# Shaping a minibinder against a Holliday junction resolvase

The target was a Holliday junction resolvase from the TACK group of archaea, or possibly one domain of it. Enzymes of this kind cut four-way DNA junctions.

Target sequence: MNRQYARGRAYEYKALIKLREEGWLAQRSAASHSPIDIFAGKGAQTVLIQIKSGKARVKEADRQVLREWAQAFNAKAEIWHFQKRKAISVELVFP

Starting binder, 90 residues: SKKKEELLDLFENLLDRAMRFVGKGGSDKKEAEKFKKAAKKLASFLKKHFGVDTSEFDSLFSEAESSSGFSKSYGRLFKFFMRKVQEILA

Predicted complex (target, then binder):
């Protein structure tokens, strides 16, 4: 099993659990070419989330794609950064 | 419950259709029809099994059908479903 893939999937599950414990409807994206890992909704708020693991920097092109998707869904876009032995870092990308 | 599981499956299918529609640039007619079909199915299920008033859906769906692509109308329609499903499952 690819350890990087397994770690990324574990982080997605952690994010889903956190969101659901906070009362969000949260679902993993099934689309293979989507930049969105998780869709979440609570009340009037919709948030599109990309999960990043490790120290890799997020490229501006990736942020731009996230903004376009958030605009299409009338939603916020966030990047959730997971690193070993560190608290989750949430970056607001849109608005 | 079994109906809540079915509800979630229908919502996941609608989400998949919305993502595909946006992913193809928001103007692909076949993806628009697939999204609209999934939306009608979910609306009927919500009304029949959870007693949801679908008058807002009817208005939003009409606006979406008059649109020439994925637009604010489709986004509002998707958010209507996200809100209703969240209220039932939360």
């Amino acid at each position: 099993m690819n350890r990087q893939y397994a770690r990324g999937r574990a982080y997605e599950y952690k994010a889903l659990i956190k969101l659901r414990e906070e009362g969000w409807l949260a679902q993993r994206s099934a689309a293979s070419h989507s930049p969105i890992d998780i869709f979440a909704g609570k009340g009037a708020q919709t948030v599109l989330i990309q999960i990043k693991s490790g120290k890799a920097r997020v490229k501006e092109a990736d942020r731009q794609v996230l903004r376009e998707w958030a605009q299409a869904f009338n939603a916020k876009a966030e990047i959730w950064h997971f690193q070993k032995r560190k608290a989750i870092s949430v970056e607001l990308v849109f608005p | 419950s079994k109906k809540k599981e079915e509800l979630l499956d229908l919502f996941e299918n609608l989400l998949d259709r919305a993502m595909r529609f946006v992913g193809k640039g928001g103007s692909d007619k076949k993806e628009a029809e697939k999204f609209k079909k999934a939306a009608k199915k979910l609306a009927s299920f919500l009304k029949k099994h959870f007693g949801v008033d679908t008058s807002e859906f009817d208005s939003l769906f009409s606006e979406a059908e008059s649109s020439s692509g994925f637009s604010k109308s489709y986004g509002r329609l998707f958010k209507f479903f996200m809100r209703k499903v969240q209220e039932i499952l939360a």

The site spanned target strands bearing Leu25, Gln27 and Phe39, their neighbouring loops, and a helix bearing Trp69, Ala72 and Phe73. The binder met it mainly with helices 1 and 4. All structures and effects on binding here were a model's computed estimates, and none was measured.

Each round was compared with the parent sequence, the best design up to that point. Swaps always refer to binder residues.

## The binder's two contact helices

Round 1 combined p.Val22Arg and p.Gln86Lys, and the interaction with the target was predicted to suffer greatly. Val22 had rested against the target's Trp69, Ala72 and Phe73. Gln86 had hydrogen-bonded to the backbone of target Gly23 and lain against Leu25 and Lys42. The variant had no reliable placement on the target. Arginine probably suited the nonpolar patch poorly, and the new lysine may have been repelled by target Lys42.

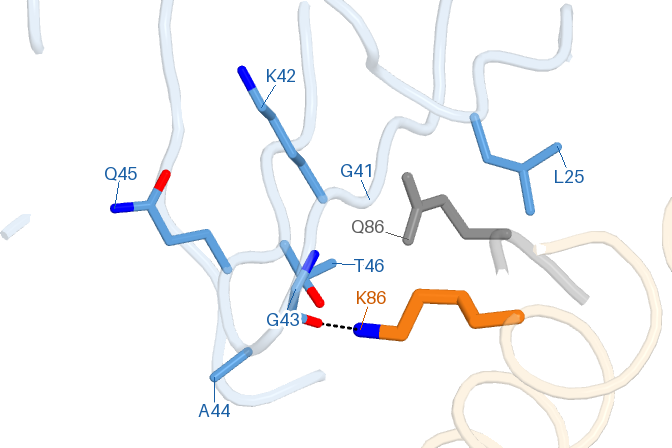
The p.Gln86Lys swap near target Leu25, Lys42 and Gly43, with the old side chain in gray, the new in orange and target residues in blue. Throughout, dashed lines are the polar contacts of just the one model drawn; the text follows the consensus of the predictions, so the two can differ.

Round 2 tried p.Met82Tyr with p.Gln86Leu, and the expected effect on affinity was strongly detrimental. Met82 had lain across the target's Ala40, Gly41 and Thr46, a surface that a flexible chain could plausibly follow better than a rigid ring. Leucine, meanwhile, could not supply the hydrogen bond of Gln86. No convincing complex emerged, and the starting design remained the parent sequence.

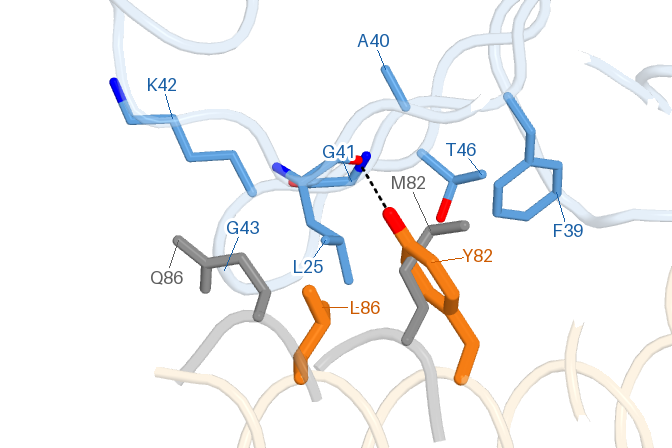
The p.Met82Tyr and p.Gln86Leu swaps beside target Leu25, Ala40, Gly41, Lys42 and Thr46.

## Binder position 19 and the target's serine loop

With p.Leu8Ser and p.Met19Tyr in round 3, the binder might well bind more avidly, the model suggested. Ser8 only grazed target Gln27, against which leucine had packed. Met19 had touched the target's Ser29, Ala31, Phe39 and Trp69, whereas tyrosine reached Ser34, Ile36, Trp69 and Phe73, perhaps profiting from aromatic neighbours. Elsewhere, binder Arg20 gained a hydrogen bond to target His33, and binder Phe11 reached target Phe39. Both swaps were carried forward.

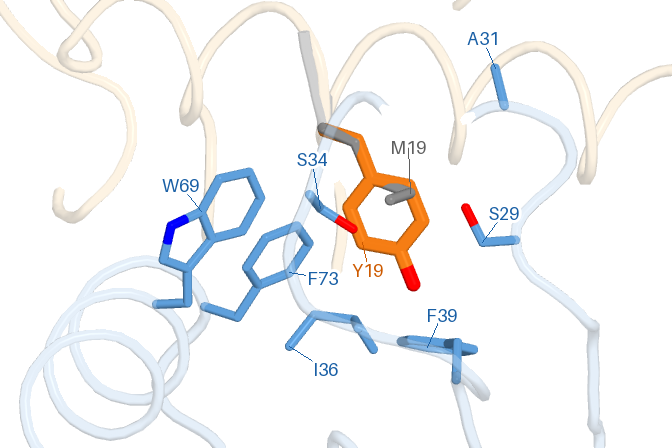
The p.Met19Tyr swap among target Ser29, Ser34, Ile36, Phe39, Trp69 and Phe73.

Round 4 introduced p.Tyr19Gln and p.Phe70Met, and according to the prediction this variant bound better than the parent sequence. Gln19 hydrogen-bonded to the target's Ser29 and Ser34 while packing against Phe39 and Trp69. Glutamine seemed suited to this boundary, offering methylene groups to the rings and an amide to the serines. Met70 gave up the contacts that phenylalanine had made with target Ala72 and Phe73, while binder Glu12 gained a hydrogen bond to target Gln27. The new parent sequence thus carried Ser8, Gln19 and Met70.

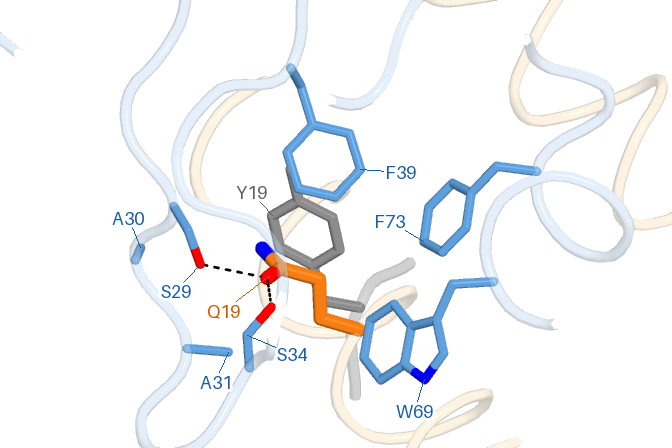
The p.Tyr19Gln swap beside target Ser29, Ser34, Phe39 and Trp69.

## Polar contacts and the aromatic patch

In round 5, with p.Glu12Thr and p.Lys79Val, the modelled interaction suffered severely. Glu12 had been hydrogen-bonded to target Gln27, and Lys79 to the backbone of target Asn74. The model could not place the variant with confidence. Threonine was probably too short to bridge the first gap, and valine had no donor group for the second. Both also branch at the beta carbon, which helices tend to disfavour.

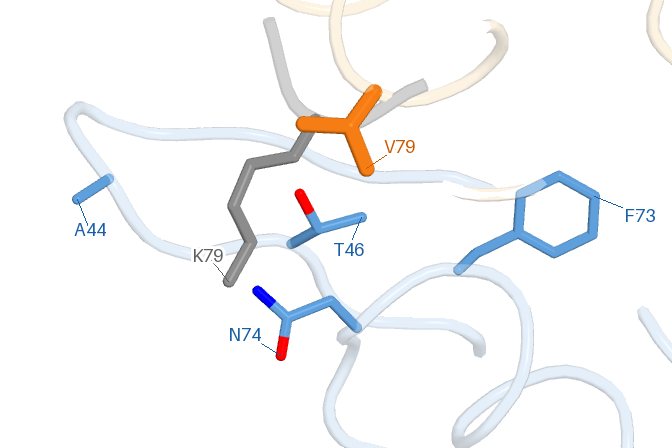
The p.Lys79Val swap near target Ala44, Thr46, Phe73 and Asn74.

Round 6 paired p.Glu12Asp with p.Val22Ser, and the computed effect on affinity was very unfavourable. No dependable binding geometry was found. Aspartate kept the charge of Glu12 but was one carbon shorter, possibly too short for target Gln27. Serine removed the nonpolar bulk that Val22 had set against the target's Trp69, Ala72 and Phe73.

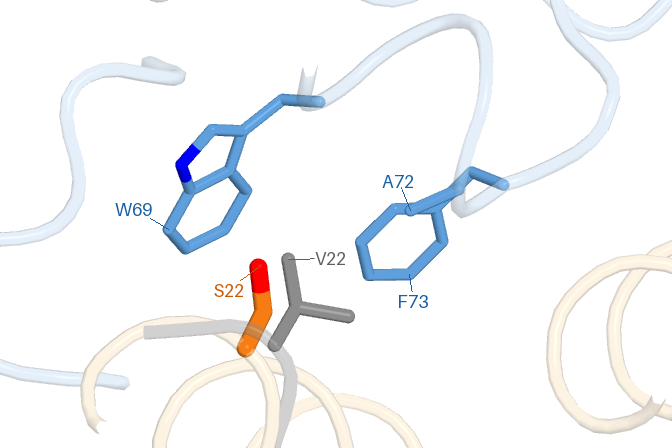
The p.Val22Ser swap, with the variant superposed on the earlier design's pose, beside target Trp69, Ala72 and Phe73.

Carrying p.Ala18Asp and p.Val22Ile, the binder of round 7 was expected to bind far less avidly. Ala18 had sat against target Phe73, where a carboxylate would presumably lose water without finding a polar partner. Isoleucine added only one carbon to Val22, though that might have crowded a snug patch. The variant's position was uncertain, so neither explanation could be checked.

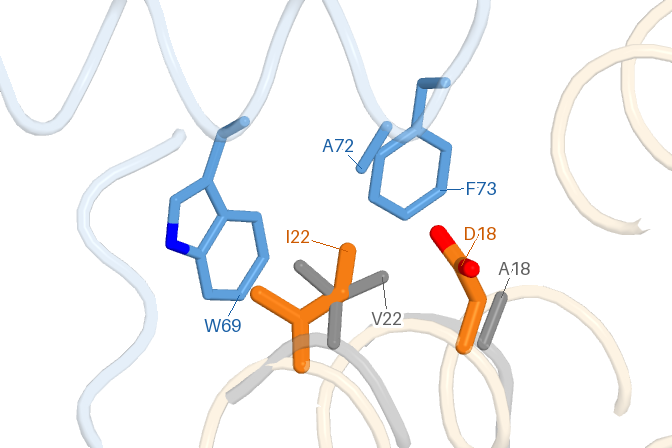
The p.Val22Ile and p.Ala18Asp swaps, overlaid on the earlier design's pose, facing target Trp69, Ala72 and Phe73.

The variant of round 8, p.Ala18Phe with p.Tyr74Ile, was predicted to bind much worse than the parent sequence. It yielded no trustworthy complex. A phenyl ring may not have fitted where the methyl group of Ala18 had met target Phe73. Binder Tyr74 had made no consistent contact with the target, so any effect of replacing it may have come through the binder's own fold.

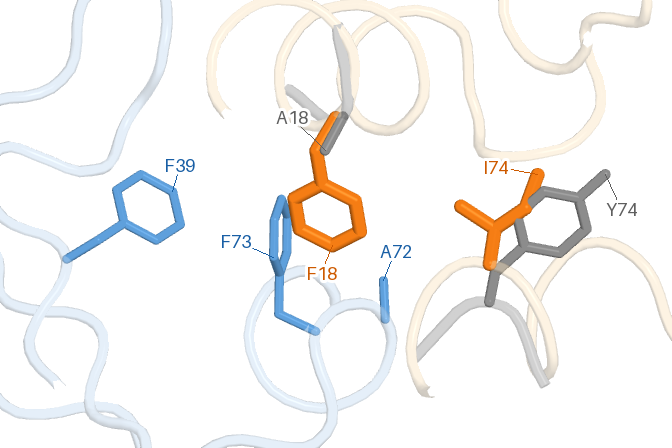
The p.Ala18Phe and p.Tyr74Ile swaps, superposed on the earlier design's pose, near target Phe39, Ala72 and Phe73.

## Helix 1 and the margins of the interface

Round 9 brought p.Phe11Leu and p.Asp16Thr, and the predicted interaction suffered heavily. The local contacts did little to explain this: Leu11 still met target Leu25, and Thr16, like aspartate, only brushed target Ala30. Farther away, Glu12 lost its hydrogen bond to target Gln27, Lys79 moved its backbone bond from target Asn74 to Ala44, and Met82 left target Gly41. The smaller side chain at position 11 may have let the helices settle differently.

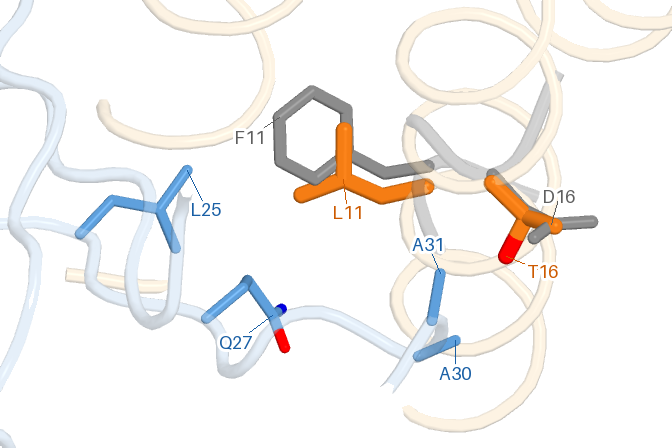
The p.Phe11Leu and p.Asp16Thr swaps near target Leu25, Gln27 and Ala30.

For p.Val22Phe with p.Lys79Leu in round 10, the forecast effect on affinity was sharply detrimental. No credible arrangement of the two proteins resulted. Phenylalanine was probably too large for the space Val22 had filled beside the target's Trp69 and Phe73, and leucine could not replace the hydrogen bond from Lys79 to the backbone of target Asn74.

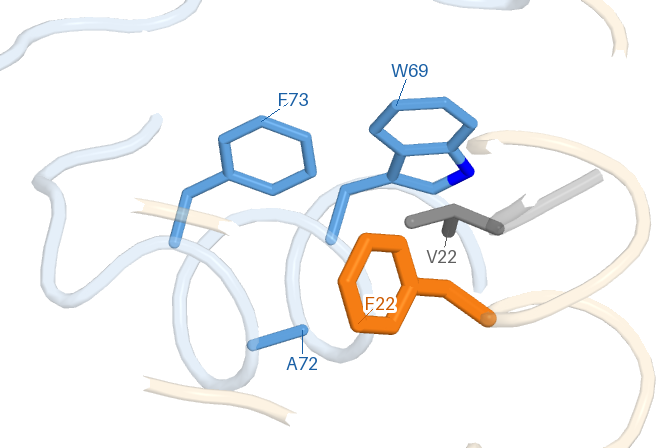
The p.Val22Phe swap against target Trp69, Ala72 and Phe73.

With p.Arg20Glu and p.Gly75Ala in round 11, the binder looked likely, in the model, to bind less avidly. Neither arginine nor glutamate at position 20 held a lasting contact with the target. Gly75 had skimmed the target's Ala72, Phe73 and Asn74, and alanine now packed against Phe73. Binder Met82, however, lost target Phe39 and Thr46, so the added methyl group may have nudged helix 4 out of place.

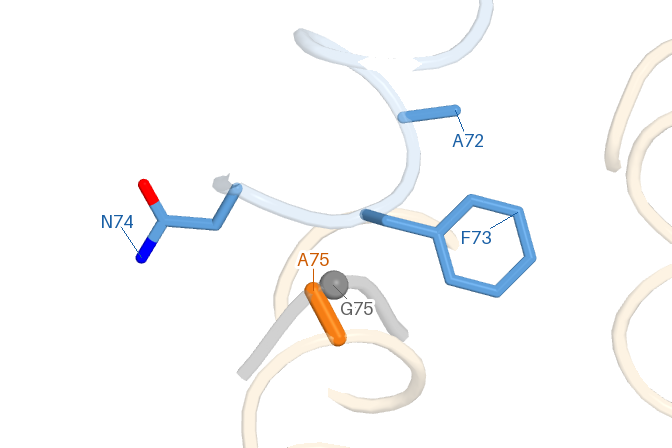
The p.Gly75Ala swap next to target Ala72, Phe73 and Asn74.

Round 12 joined p.Leu15Ile to p.Arg20Glu, and the variant was computed to bind worse than the parent sequence. Ile15 kept leucine's contacts with target Gln27 and Phe39, and Glu20 again had no steady partner. Yet Glu12 lost its hydrogen bond to target Gln27, and Lys79 its packing against target Asn74. The charge reversal shared with round 11 might have contributed to both declines, but it was never tested alone.

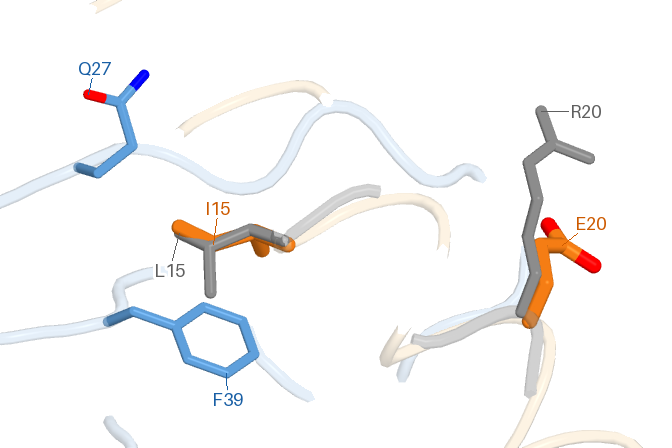
The p.Leu15Ile and p.Arg20Glu swaps, shown with target Gln27 and Phe39.

## The face of helix 1 over target Phe39

In round 13, p.Glu12Asp came with p.Gln19Met, and the interaction was predicted to suffer badly. The variant found no settled position. Methionine could not reproduce the hydrogen bonds of Gln19 to target Ser29 and Ser34. It had, however, been accommodated in the starting design, which suggested that shortening Glu12, the partner of target Gln27, also mattered.

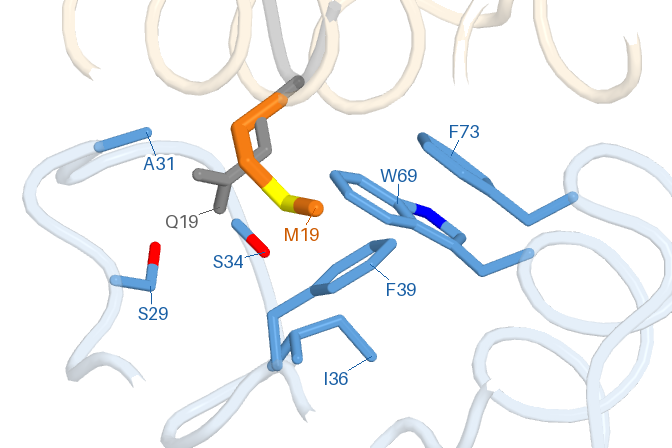
The p.Gln19Met swap among target Ser29, Ser34, Phe39 and Trp69.

Round 14 tested p.Leu15Phe and p.Gly23Tyr, with a large detrimental effect expected on affinity. Leu15 had packed against target Gln27 and Phe39, while binder Gly23 had only just reached target Trp69. The modelled complex was unreliable. Either new ring could have held helix 1 away from a surface it had previously approached closely.

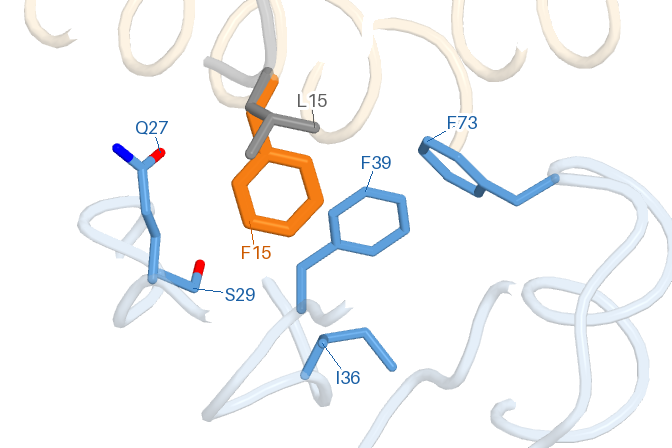
The p.Leu15Phe swap near target Gln27, Ser29, Ile36 and Phe39.

With p.Ala18Ile and p.Gln19Asn, the binder of round 15 was predicted to bind much less avidly. Ile18 added target Phe39 to alanine's contact with Phe73. Asn19 kept the hydrogen bonds to both target serines and still met Phe39, but no longer reached Trp69. Binder Val22 left target Ala72 and Phe73 for Ser34 and Ile36, and binder Phe21 now met target Trp69. Helix 1 had apparently shifted, and retaining the serine bonds was not enough.

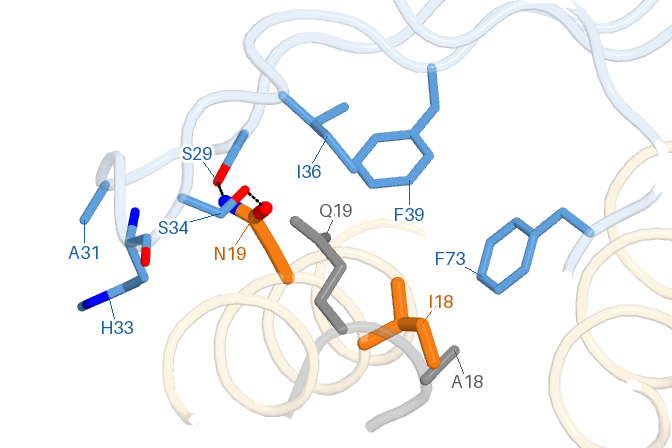
The p.Gln19Asn and p.Ala18Ile swaps beside target Ser29, Ser34, Phe39 and Phe73.

## Target Gln27 and the region around Phe73

Round 16 combined p.Glu12Phe and p.Phe78Met, and by the prediction the variant bound far worse than the parent sequence. Its placement was left unresolved. Phenylalanine at position 12 could not hydrogen-bond to target Gln27. Phe78 had lain against the target's Ala72 and Phe73, and methionine, though still hydrophobic, lacked its flat, rigid face.

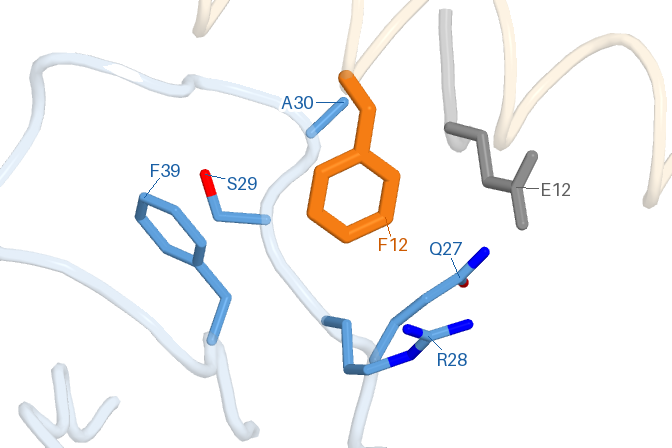
The p.Glu12Phe swap near target Gln27, Arg28, Ser29 and Phe39.

Under p.Lys79Phe and p.Arg83Asn in round 17, the computed interaction suffered greatly. No well-defined complex formed. Arg83 had made only glancing contact with target Gly43, so suspicion fell more on position 79. Like valine and leucine before it, phenylalanine offered no side-chain hydrogen bond to the backbone of target Asn74.

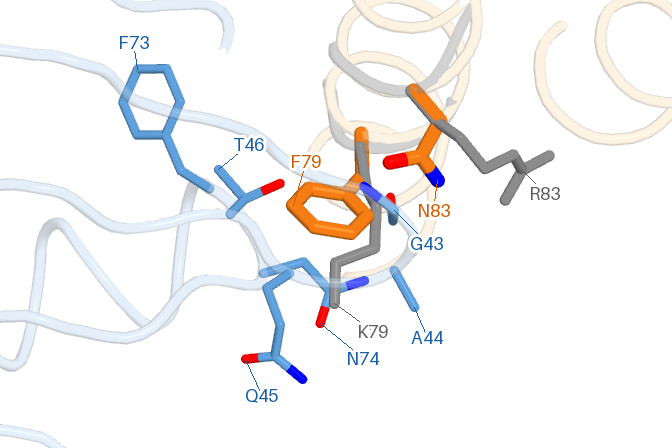
The p.Lys79Phe and p.Arg83Asn swaps, laid over the earlier design's pose, near target Gly43, Ala44 and Asn74.

Round 18 paired p.Glu12Phe with p.Phe78Tyr, and the predicted effect on affinity was again strongly detrimental. Tyrosine preserved the ring that had met target Ala72 and Phe73, adding only a hydroxyl, yet the model could not settle on a complex. Removing the partner of target Gln27 might have accounted for both this result and that of round 16, leaving the tolerance of position 78 unclear.

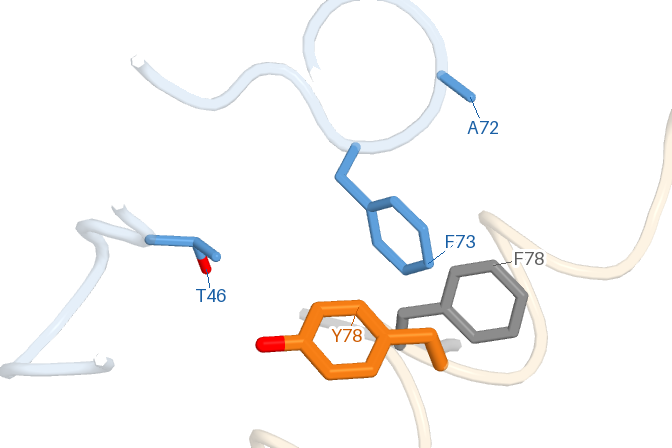
The p.Phe78Tyr swap beside target Thr46, Ala72 and Phe73.

With p.Val22Ile and p.Phe78Val in round 19, the binder was expected to bind far less avidly. Both original residues had contacted the target's Ala72 and Phe73, and the variant could not be positioned reliably. Valine probably left a gap where the ring of Phe78 had been, which a slightly larger residue at position 22 was unlikely to fill.

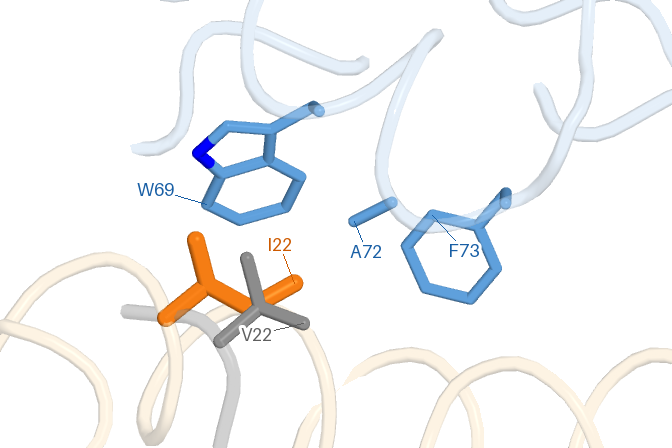
The p.Val22Ile swap facing target Trp69, Ala72 and Phe73.

## What this target wants from a binder

The best design overall came from round 4 and differed from the start by p.Leu8Ser, p.Met19Gln and p.Phe70Met. It was predicted to bind far better than the starting design, with a confidently modelled interface.

Final binder: SKKKEELSDLFENLLDRAQRFVGKGGSDKKEAEKFKKAAKKLASFLKKHFGVDTSEFDSLFSEAESSSGMSKSYGRLFKFFMRKVQEILA

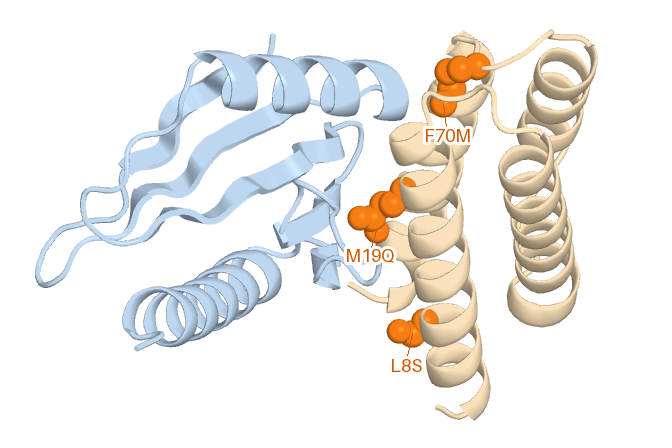
The whole final complex, with the target in pale blue, the binder in pale orange and the side chains that differ from the start as orange spheres.

Swaps always came in pairs, so preferences at single positions remained inferences. On helix 1, the predictions favoured small nonpolar residues, Ala18 and Val22, against the target's aromatic patch, with Leu15 over target Phe39 and Phe11 on target Leu25. On helix 4, they favoured keeping Phe78 beside target Ala72 and Phe73, and the flexible Met82 across the target's strands, with Val85 and Leu89 also covering target Leu25.

Around this core, the predictions favoured long polar side chains. Glu12 reached target Gln27, and Gln19 bonded to target Ser29 and Ser34 while still touching Phe39 and Trp69. Lys79 and Gln86 bonded to the target's backbone, the first at Asn74 and the second at Gly23 and Gly43. The original side chains at binder positions 8 and 70 appeared dispensable.

The predictions argued against adding bulk or charge at binder positions 18 and 22, shortening the side chains at 12 and 19, or putting hydrocarbon side chains at 12, 79 and 86. They favoured a close fit that kept both helices seated and their hydrogen bonds within reach.